The target was an antitoxin from candidate division MSBL1. Its binding site was mostly helical, combining an acidic stretch and an adjoining loop with a surface of aromatic, aliphatic and charged side chains.

Target sequence: MSETVERGGEIRKDPNICDGAPVVEGTRTRVLDIVIAFEHEGLSPDEIVDRYPQLDLGDVHSALSYYYKNVEEIKEALRKKDELWAEK

Starting antibody Fv: VH: EVQLQQSGPELVKPGASVKISCKTSGYTFTNSNMYWVKQSLGKSLEWIGGNIVFIDFATYKQFFKGKATLTVDKSSSTAYMELRSLTSEDSAVYYCARSNRGHGGAMAFWGQGTSVTVSS VL: DIVMTQSQKFMSTSVGDRVSVTCKSSQNVRNFLAWYQQKPGQSPKALIYSISNRVSGVPDHFTGSGSGTDFTLTISNVQSADLAEYFCQQNTFFYSTFGGGTKLEIK

Backbone model:
Amino acid sequence: MSETVERGGEIRKDPNICDGAPVVEGTRTRVLDIVIAFEHEGLSPDEIVDRYPQLDLGDVHSALSYYYKNVEEIKEALRKKDELWAEK
Amino acid sequence: EVQLQQSGPELVKPGASVKISCKTSGYTFTNSNMYWVKQSLGKSLEWIGGNIVFIDFATYKQFFKGKATLTVDKSSSTAYMELRSLTSEDSAVYYCARSNRGHGGAMAFWGQGTSVTVSS
Amino acid sequence: DIVMTQSQKFMSTSVGDRVSVTCKSSQNVRNFLAWYQQKPGQSPKALIYSISNRVSGVPDHFTGSGSGTDFTLTISNVQSADLAEYFCQQNTFFYSTFGGGTKLEIK
């Protein structure tokens, strides 16, 4: 019973979820979505939790930790997203 | 106190380039993101783009891709915007502006503006 | 792109009046809506963020309201110092856009 409460807020890549982009485990929320909310939309971690009700604060901090540890991967994802947005 | 000090006015010929600086003080440069805004005489504000300063990543509104290049120099706490292939339509006042975290990206601190005049 | 429309380009009013500056977005911008004031010869100044929150130091006769796509900046008890142009701005997703501006003249 208590083992289900120990969800670690891990970041996972699964080819069947968001084309293998890093997501918060157990959700379809991409790390990239959290990065955009944090950096462009200027939300604090608490405000991101309010926007994404499927996430807790640990999940948001895990996504931000992944971002800071994988800056070049996230910059490439931002660049690709920017290109796709501009084409539409 | 937070200050954004922009470089002085530019009078340039068509086809030239200009590089505007925005030197910051009174805060940790990498803790906030920097944006650039164009205002032509008698016209609205146009969002050009911005830098995620910490990771040195620039985004641009589509219209300004190829026209503007946004860079940062963390060691001098200075943001730069280069405008290339200038035409009379680029004549405007250009602002740098900094957002506050927790304010939905609203820009609470602005530079004094840099006038760019492209003479024909 | 999300278009921000301020249909009133000019408004004329008197000291003590109440005015409403409107702004409409082409898409839902949630609460990522800000208002700016620009007095003649000055840089823009943020007034309101997140639809209705005043920036520190902004007088309480400026009030923001609205939701989704329809937003209003209300200036109650207009003062001569309120002579300015007012802009809305959306800041959601990947890019930001400004409204066309509304110039407020004080008789």

Every statement about binding here was inferred from predicted structures, with nothing measured. Numbering runs sequentially along each chain. Antibody residues are marked heavy or light, and all others belong to the target. Each mutant was built on, and compared with, the best design so far, called the template.

## Light F32N

Light Phe32, in CDR-L1, rested against the target's Glu41 and Leu43. Its replacement by asparagine was predicted to stabilize the complex, and the mutant became the template. The new amide hydrogen-bonded to Glu41. Light Thr92 and light Phe93 lost their bonds to that glutamate, while the backbone of light Phe94 gained one to His40. A polar group may have suited this charged neighborhood better than an aromatic ring.

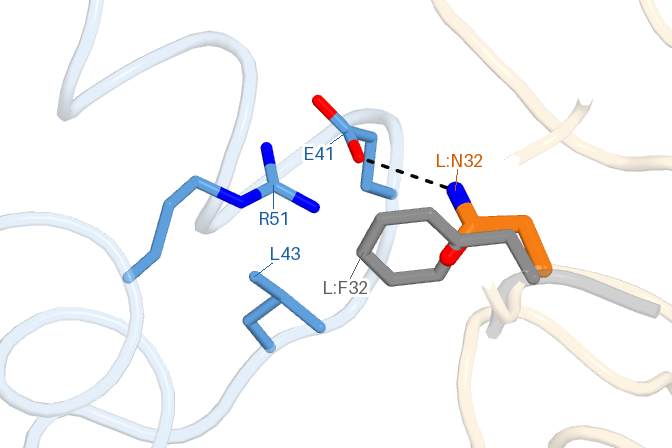
Light F32N is shown with the old side chain in gray, the new one in orange, and target Glu41, Leu43 and Arg51 in blue. The close-ups each come from a single predicted structure, whose polar contacts are dashed; the discussion ignores those that don't recur across predictions.

## Light N32R

Arginine replaced light Asn32, the hydrogen-bond partner of Glu41. Predicted stability hardly moved, and the template was kept. The arginine bonded to the Glu41 backbone and lay against Glu41 and Leu43, but also approached the positive Arg51. That repulsion, with the loss of backbone bonds from CDR-H3, may have offset the gains.

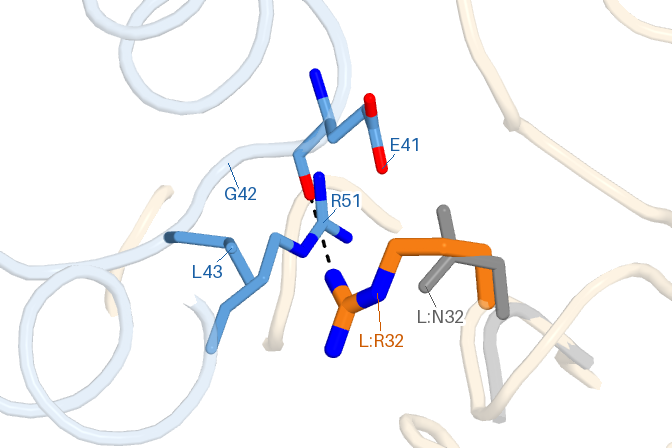
Light N32R is shown with target Glu41, Gly42, Leu43 and Arg51.

## Heavy F54L/light N32L

Leucine replaced both heavy Phe54, which touched Tyr68 from CDR-H2, and light Asn32, which bonded to Glu41. Together the replacements were predicted to stabilize the complex, and both were carried forward. Heavy Leu54 still met Tyr68, light Leu32 leaned on Glu41, and the backbone of light Phe93 regained its bond to Glu41. Leucine may have fitted either site more comfortably, but the effects could not be separated.

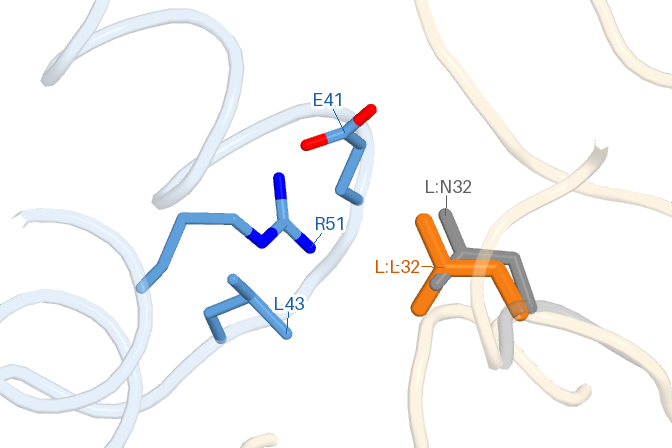
Light N32L is shown with target Glu41, Leu43 and Arg51.

## Heavy G105N

Heavy Gly105, in CDR-H3, shared a backbone hydrogen bond with Glu41. Asparagine there left the modelled complex about as stable, and was not adopted. It bonded to the backbones of Glu39 and His40 and touched Glu41 and Gly42, while light Arg30 lost a salt bridge to Glu41. The exchange was apparently an even one.

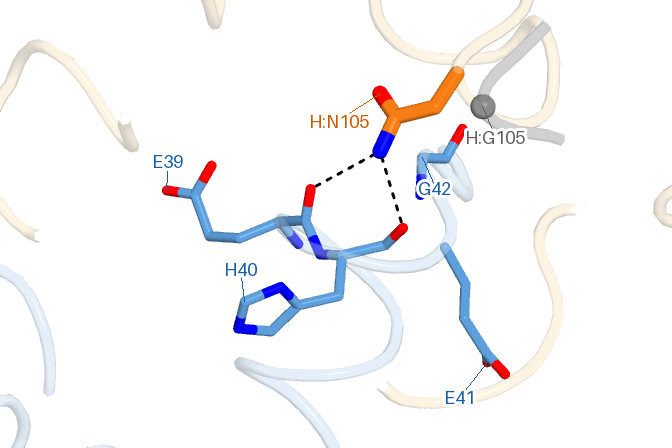
Heavy G105N is shown with target Glu39, His40, Glu41 and Gly42.

## Light L32F

Light Leu32, lying against Glu41, was returned to phenylalanine. This was predicted to destabilize the complex, so leucine stayed. The ring reached Leu43 as well as Glu41, but light Arg30 lost contact with Arg51. Phenylalanine had now trailed both asparagine and leucine, suggesting that its rigid ring was awkward to accommodate here.

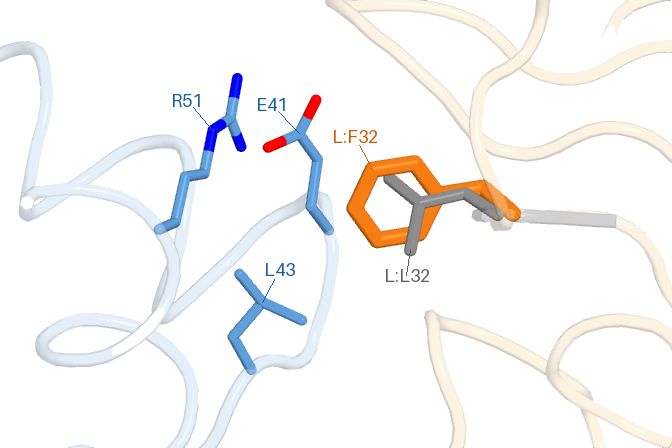
Light L32F is shown with target Glu41, Leu43 and Arg51.

## Heavy F57V

Valine replaced heavy Phe57, a CDR-H2 residue spanning Lys75, Leu78 and Arg79. The prediction was a strongly destabilized complex, and the mutant was dropped. Valine reached only Lys75. Lysine and arginine have long hydrocarbon stems that can form a nonpolar surface with a neighboring leucine, and valine was probably too short to cover it.

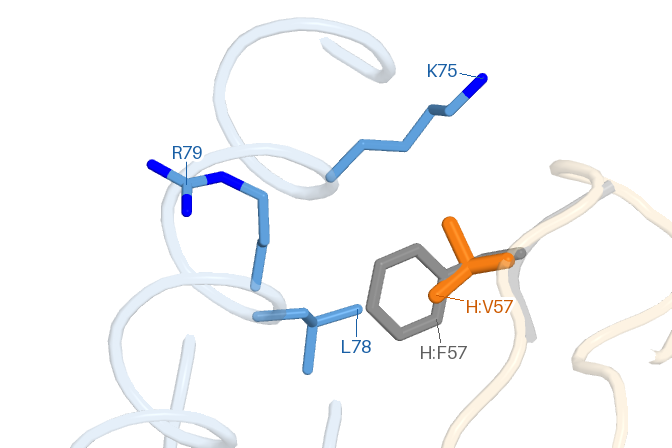
Heavy F57V is shown with target Lys75, Leu78 and Arg79.

## Heavy Y35A/G104S

Heavy Tyr35, in CDR-H1, grazed Glu39 and His40, and heavy Gly104, in CDR-H3, grazed Glu41 and Gly42. Changing them to alanine and serine made little difference to predicted stability, so the template stood. The alanine had no lasting target contact, the serine formed a backbone bond with Gly42, and heavy Arg101 lost its bond to Phe38. Both original residues may have contributed little, or opposing effects may have cancelled.

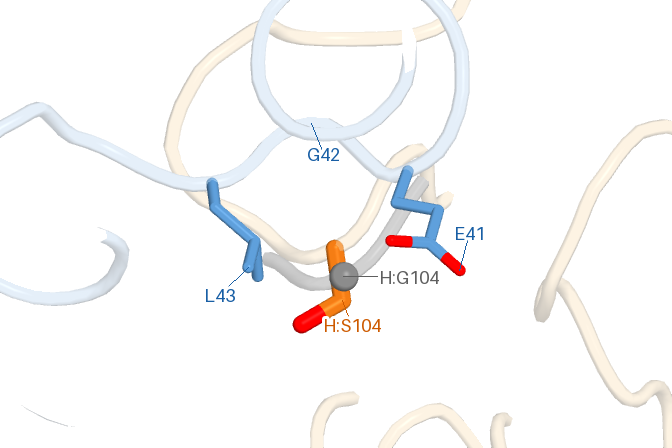
Heavy G104S is shown with target Glu41, Gly42 and Leu43.

## Heavy I55Y

Heavy Ile55, in CDR-H2, nestled among Tyr67, Val71 and Lys75, with its backbone bonded to Lys75. Tyrosine in its place was predicted to destabilize the complex greatly and was discarded. The ring touched Tyr67, Tyr68 and Val71 but gave up Lys75, and heavy Leu54 lost Tyr68. The larger side chain probably could not settle into the space that isoleucine had occupied.

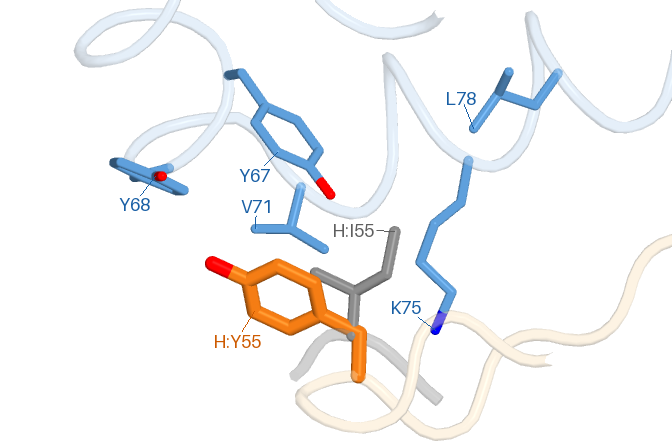
Heavy I55Y is shown with target Tyr67, Tyr68, Val71, Lys75 and Leu78.

## Heavy I55A/light F93T

Alanine replaced heavy Ile55 beside Tyr67, Val71 and Lys75. Threonine replaced light Phe93 of CDR-L3, which lay on Trp85 and bonded through its backbone to His40 and Glu41. A large destabilization was predicted, and neither replacement was kept. The alanine only brushed the target, while the threonine retained just the His40 bond. Salt bridges to Asp82 and Glu41 also disappeared. Reduced nonpolar burial at either site could have been responsible.

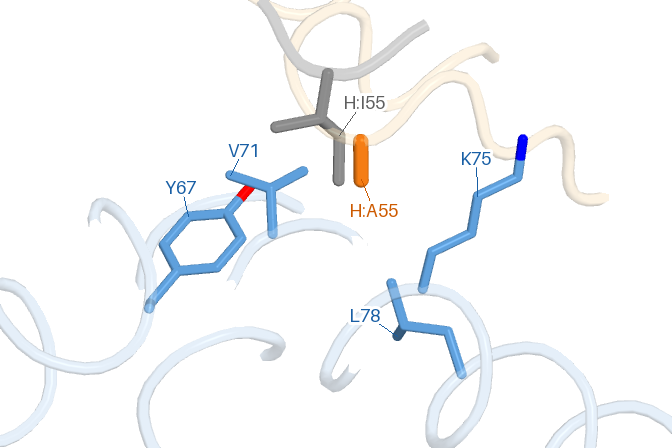
Heavy I55A is shown with target Tyr67, Val71, Lys75 and Leu78.

## Heavy N33T

Heavy Asn33, in CDR-H1, hydrogen-bonded to both the backbone and side chain of Glu39. Threonine was predicted to stabilize the complex, making this mutant the template. It kept only the bond to the backbone, but heavy Tyr35 gained a bond to the His40 backbone, and heavy Arg101 gained packing and a hydrogen bond with Leu43. Meanwhile, heavy Gly102 and heavy Gly105 lost their backbone bonds to Gly42 and Glu41. The benefit may therefore have come from a resettling of the surrounding loops.

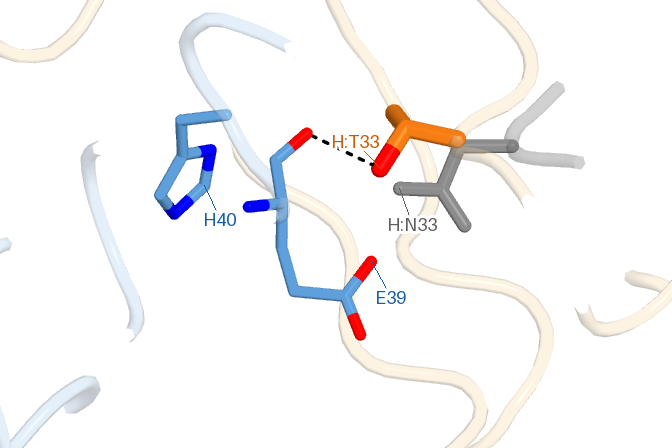
Heavy N33T is shown with target Glu39 and His40.

## Heavy I55F/R101L

Phenylalanine replaced heavy Ile55 against Tyr67, Val71 and Lys75, and leucine replaced heavy Arg101 in CDR-H3. The arginine had lain along Phe38, Leu43 and Ser44, bonded to the Phe38 and Leu43 backbones, and formed a salt bridge with Glu39. The pair was predicted to destabilize the complex severely, leaving the template unchanged. Phenylalanine kept the old contacts and added Tyr68, whereas leucine only touched Phe38 and Ser44, and the CDR-H3 backbone lost its bonds to Glu47. Losing arginine's polar interactions was a plausible cause, though crowding by the ring may also have mattered.

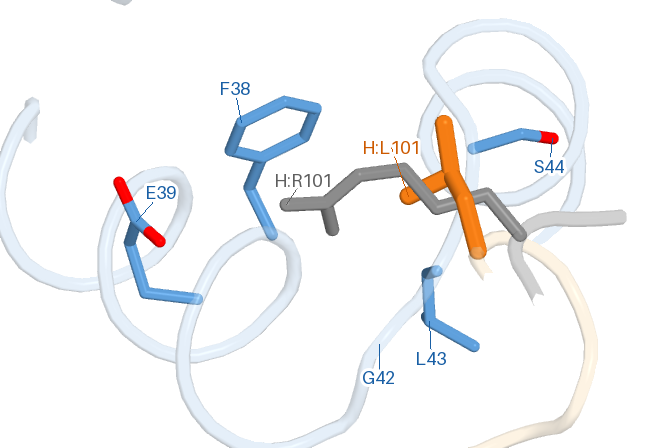
Heavy R101L is shown with target Phe38, Glu39, Gly42, Leu43 and Ser44.

## Heavy I52T

Heavy Ile52, in CDR-H2, sat against Glu39. With threonine there, the modelled complex was destabilized, so isoleucine was retained. Threonine still touched Glu39, but heavy Arg101 no longer rested on Leu43. The local contacts did not explain the result, although isoleucine may have helped to position neighboring loops.

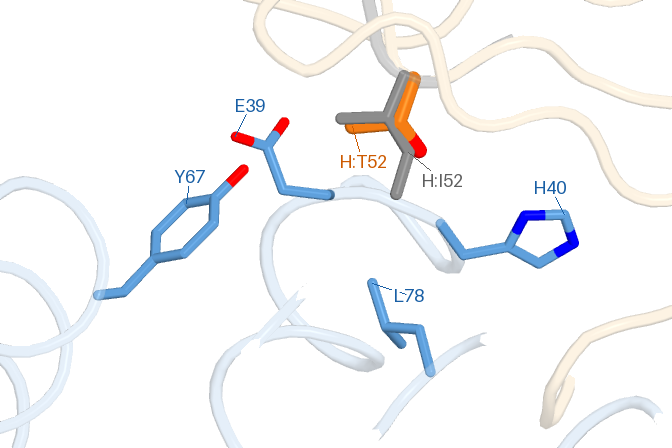
Heavy I52T is shown with target Glu39, His40, Tyr67 and Leu78.

## Heavy I52L/R101N

Leucine replaced heavy Ile52 beside Glu39, and asparagine replaced heavy Arg101, which engaged Phe38, Glu39, Leu43 and Ser44. This combination was predicted to destabilize the complex sharply and was set aside. Leucine preserved the Glu39 contact, but asparagine merely skimmed the target, and the CDR-H3 bonds to Glu47 vanished again. A short, neutral side chain probably could not stand in for arginine, though a cost from the leucine was not excluded.

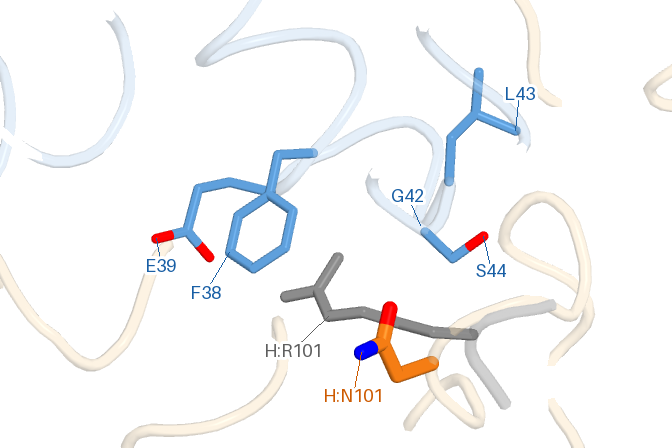
Heavy R101N is shown with target Phe38, Glu39, Gly42, Leu43 and Ser44.

## Light Y95H

Light Tyr95, in CDR-L3, leaned on Trp85. Histidine was predicted to be roughly neutral, and the template kept tyrosine. The new ring stayed against Trp85 and hydrogen-bonded to it, while heavy Thr59 gained a bond to Asp82. These bonds may have added little because they replaced similar ones to water.

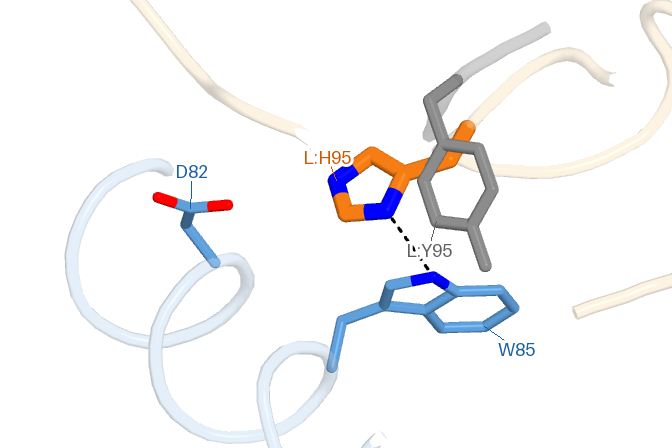
Light Y95H is shown with target Asp82 and Trp85.

## Light L32D

Aspartate replaced light Leu32, which in this template touched Glu41 and Leu43. The complex was predicted to be about equally stable, and leucine remained. Aspartate formed a salt bridge with Arg51 but sat near the negative Glu41, so attraction and repulsion probably balanced.

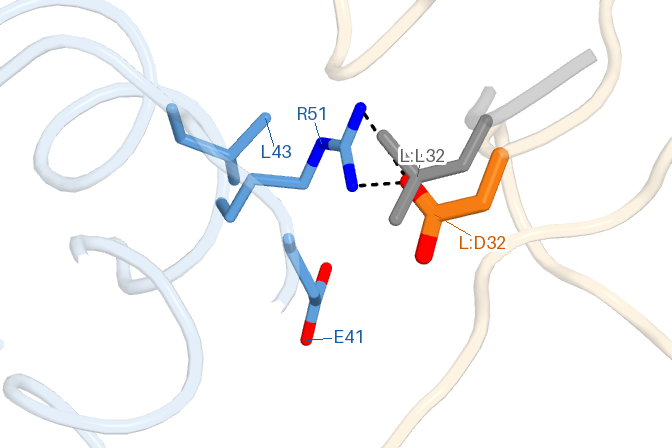
Light L32D is shown with target Glu41, Leu43 and Arg51.

## The resulting design and its lessons

The best design carried heavy N33T/F54L and light F32L, which together were predicted to stabilize the complex greatly relative to the start. Its interface was modelled with confidence.

Final sequence: VH: EVQLQQSGPELVKPGASVKISCKTSGYTFTNSTMYWVKQSLGKSLEWIGGNIVLIDFATYKQFFKGKATLTVDKSSSTAYMELRSLTSEDSAVYYCARSNRGHGGAMAFWGQGTSVTVSS VL: DIVMTQSQKFMSTSVGDRVSVTCKSSQNVRNLLAWYQQKPGQSPKALIYSISNRVSGVPDHFTGSGSGTDFTLTISNVQSADLAEYFCQQNTFFYSTFGGGTKLEIK

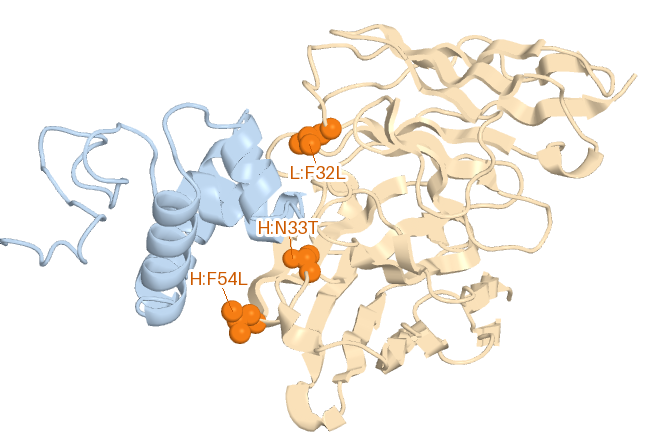
The whole final complex is shown with the target in pale blue, the antibody in pale orange, and the changed side chains as orange spheres.

The predictions favored nonpolar CDR-H2 side chains against the target's helical surface: a broad ring at heavy 57 across Lys75, Leu78 and Arg79, and isoleucine at heavy 55 beside Tyr67 and Val71. Around Glu39, they favored threonine at heavy 33 and isoleucine at heavy 52. The long, positive heavy Arg101 also appeared important, although it was never replaced alone. Light 32, between oppositely charged target residues, tolerated aliphatic, polar and charged side chains, with no clear reward for either charge.

The predictions argued against phenylalanine at light 32, threonine at heavy 52, tyrosine at heavy 55 and a small side chain at heavy 57. Overall, they favored preserving close nonpolar fit and the salt bridge to Glu39 over simply adding hydrogen bonds.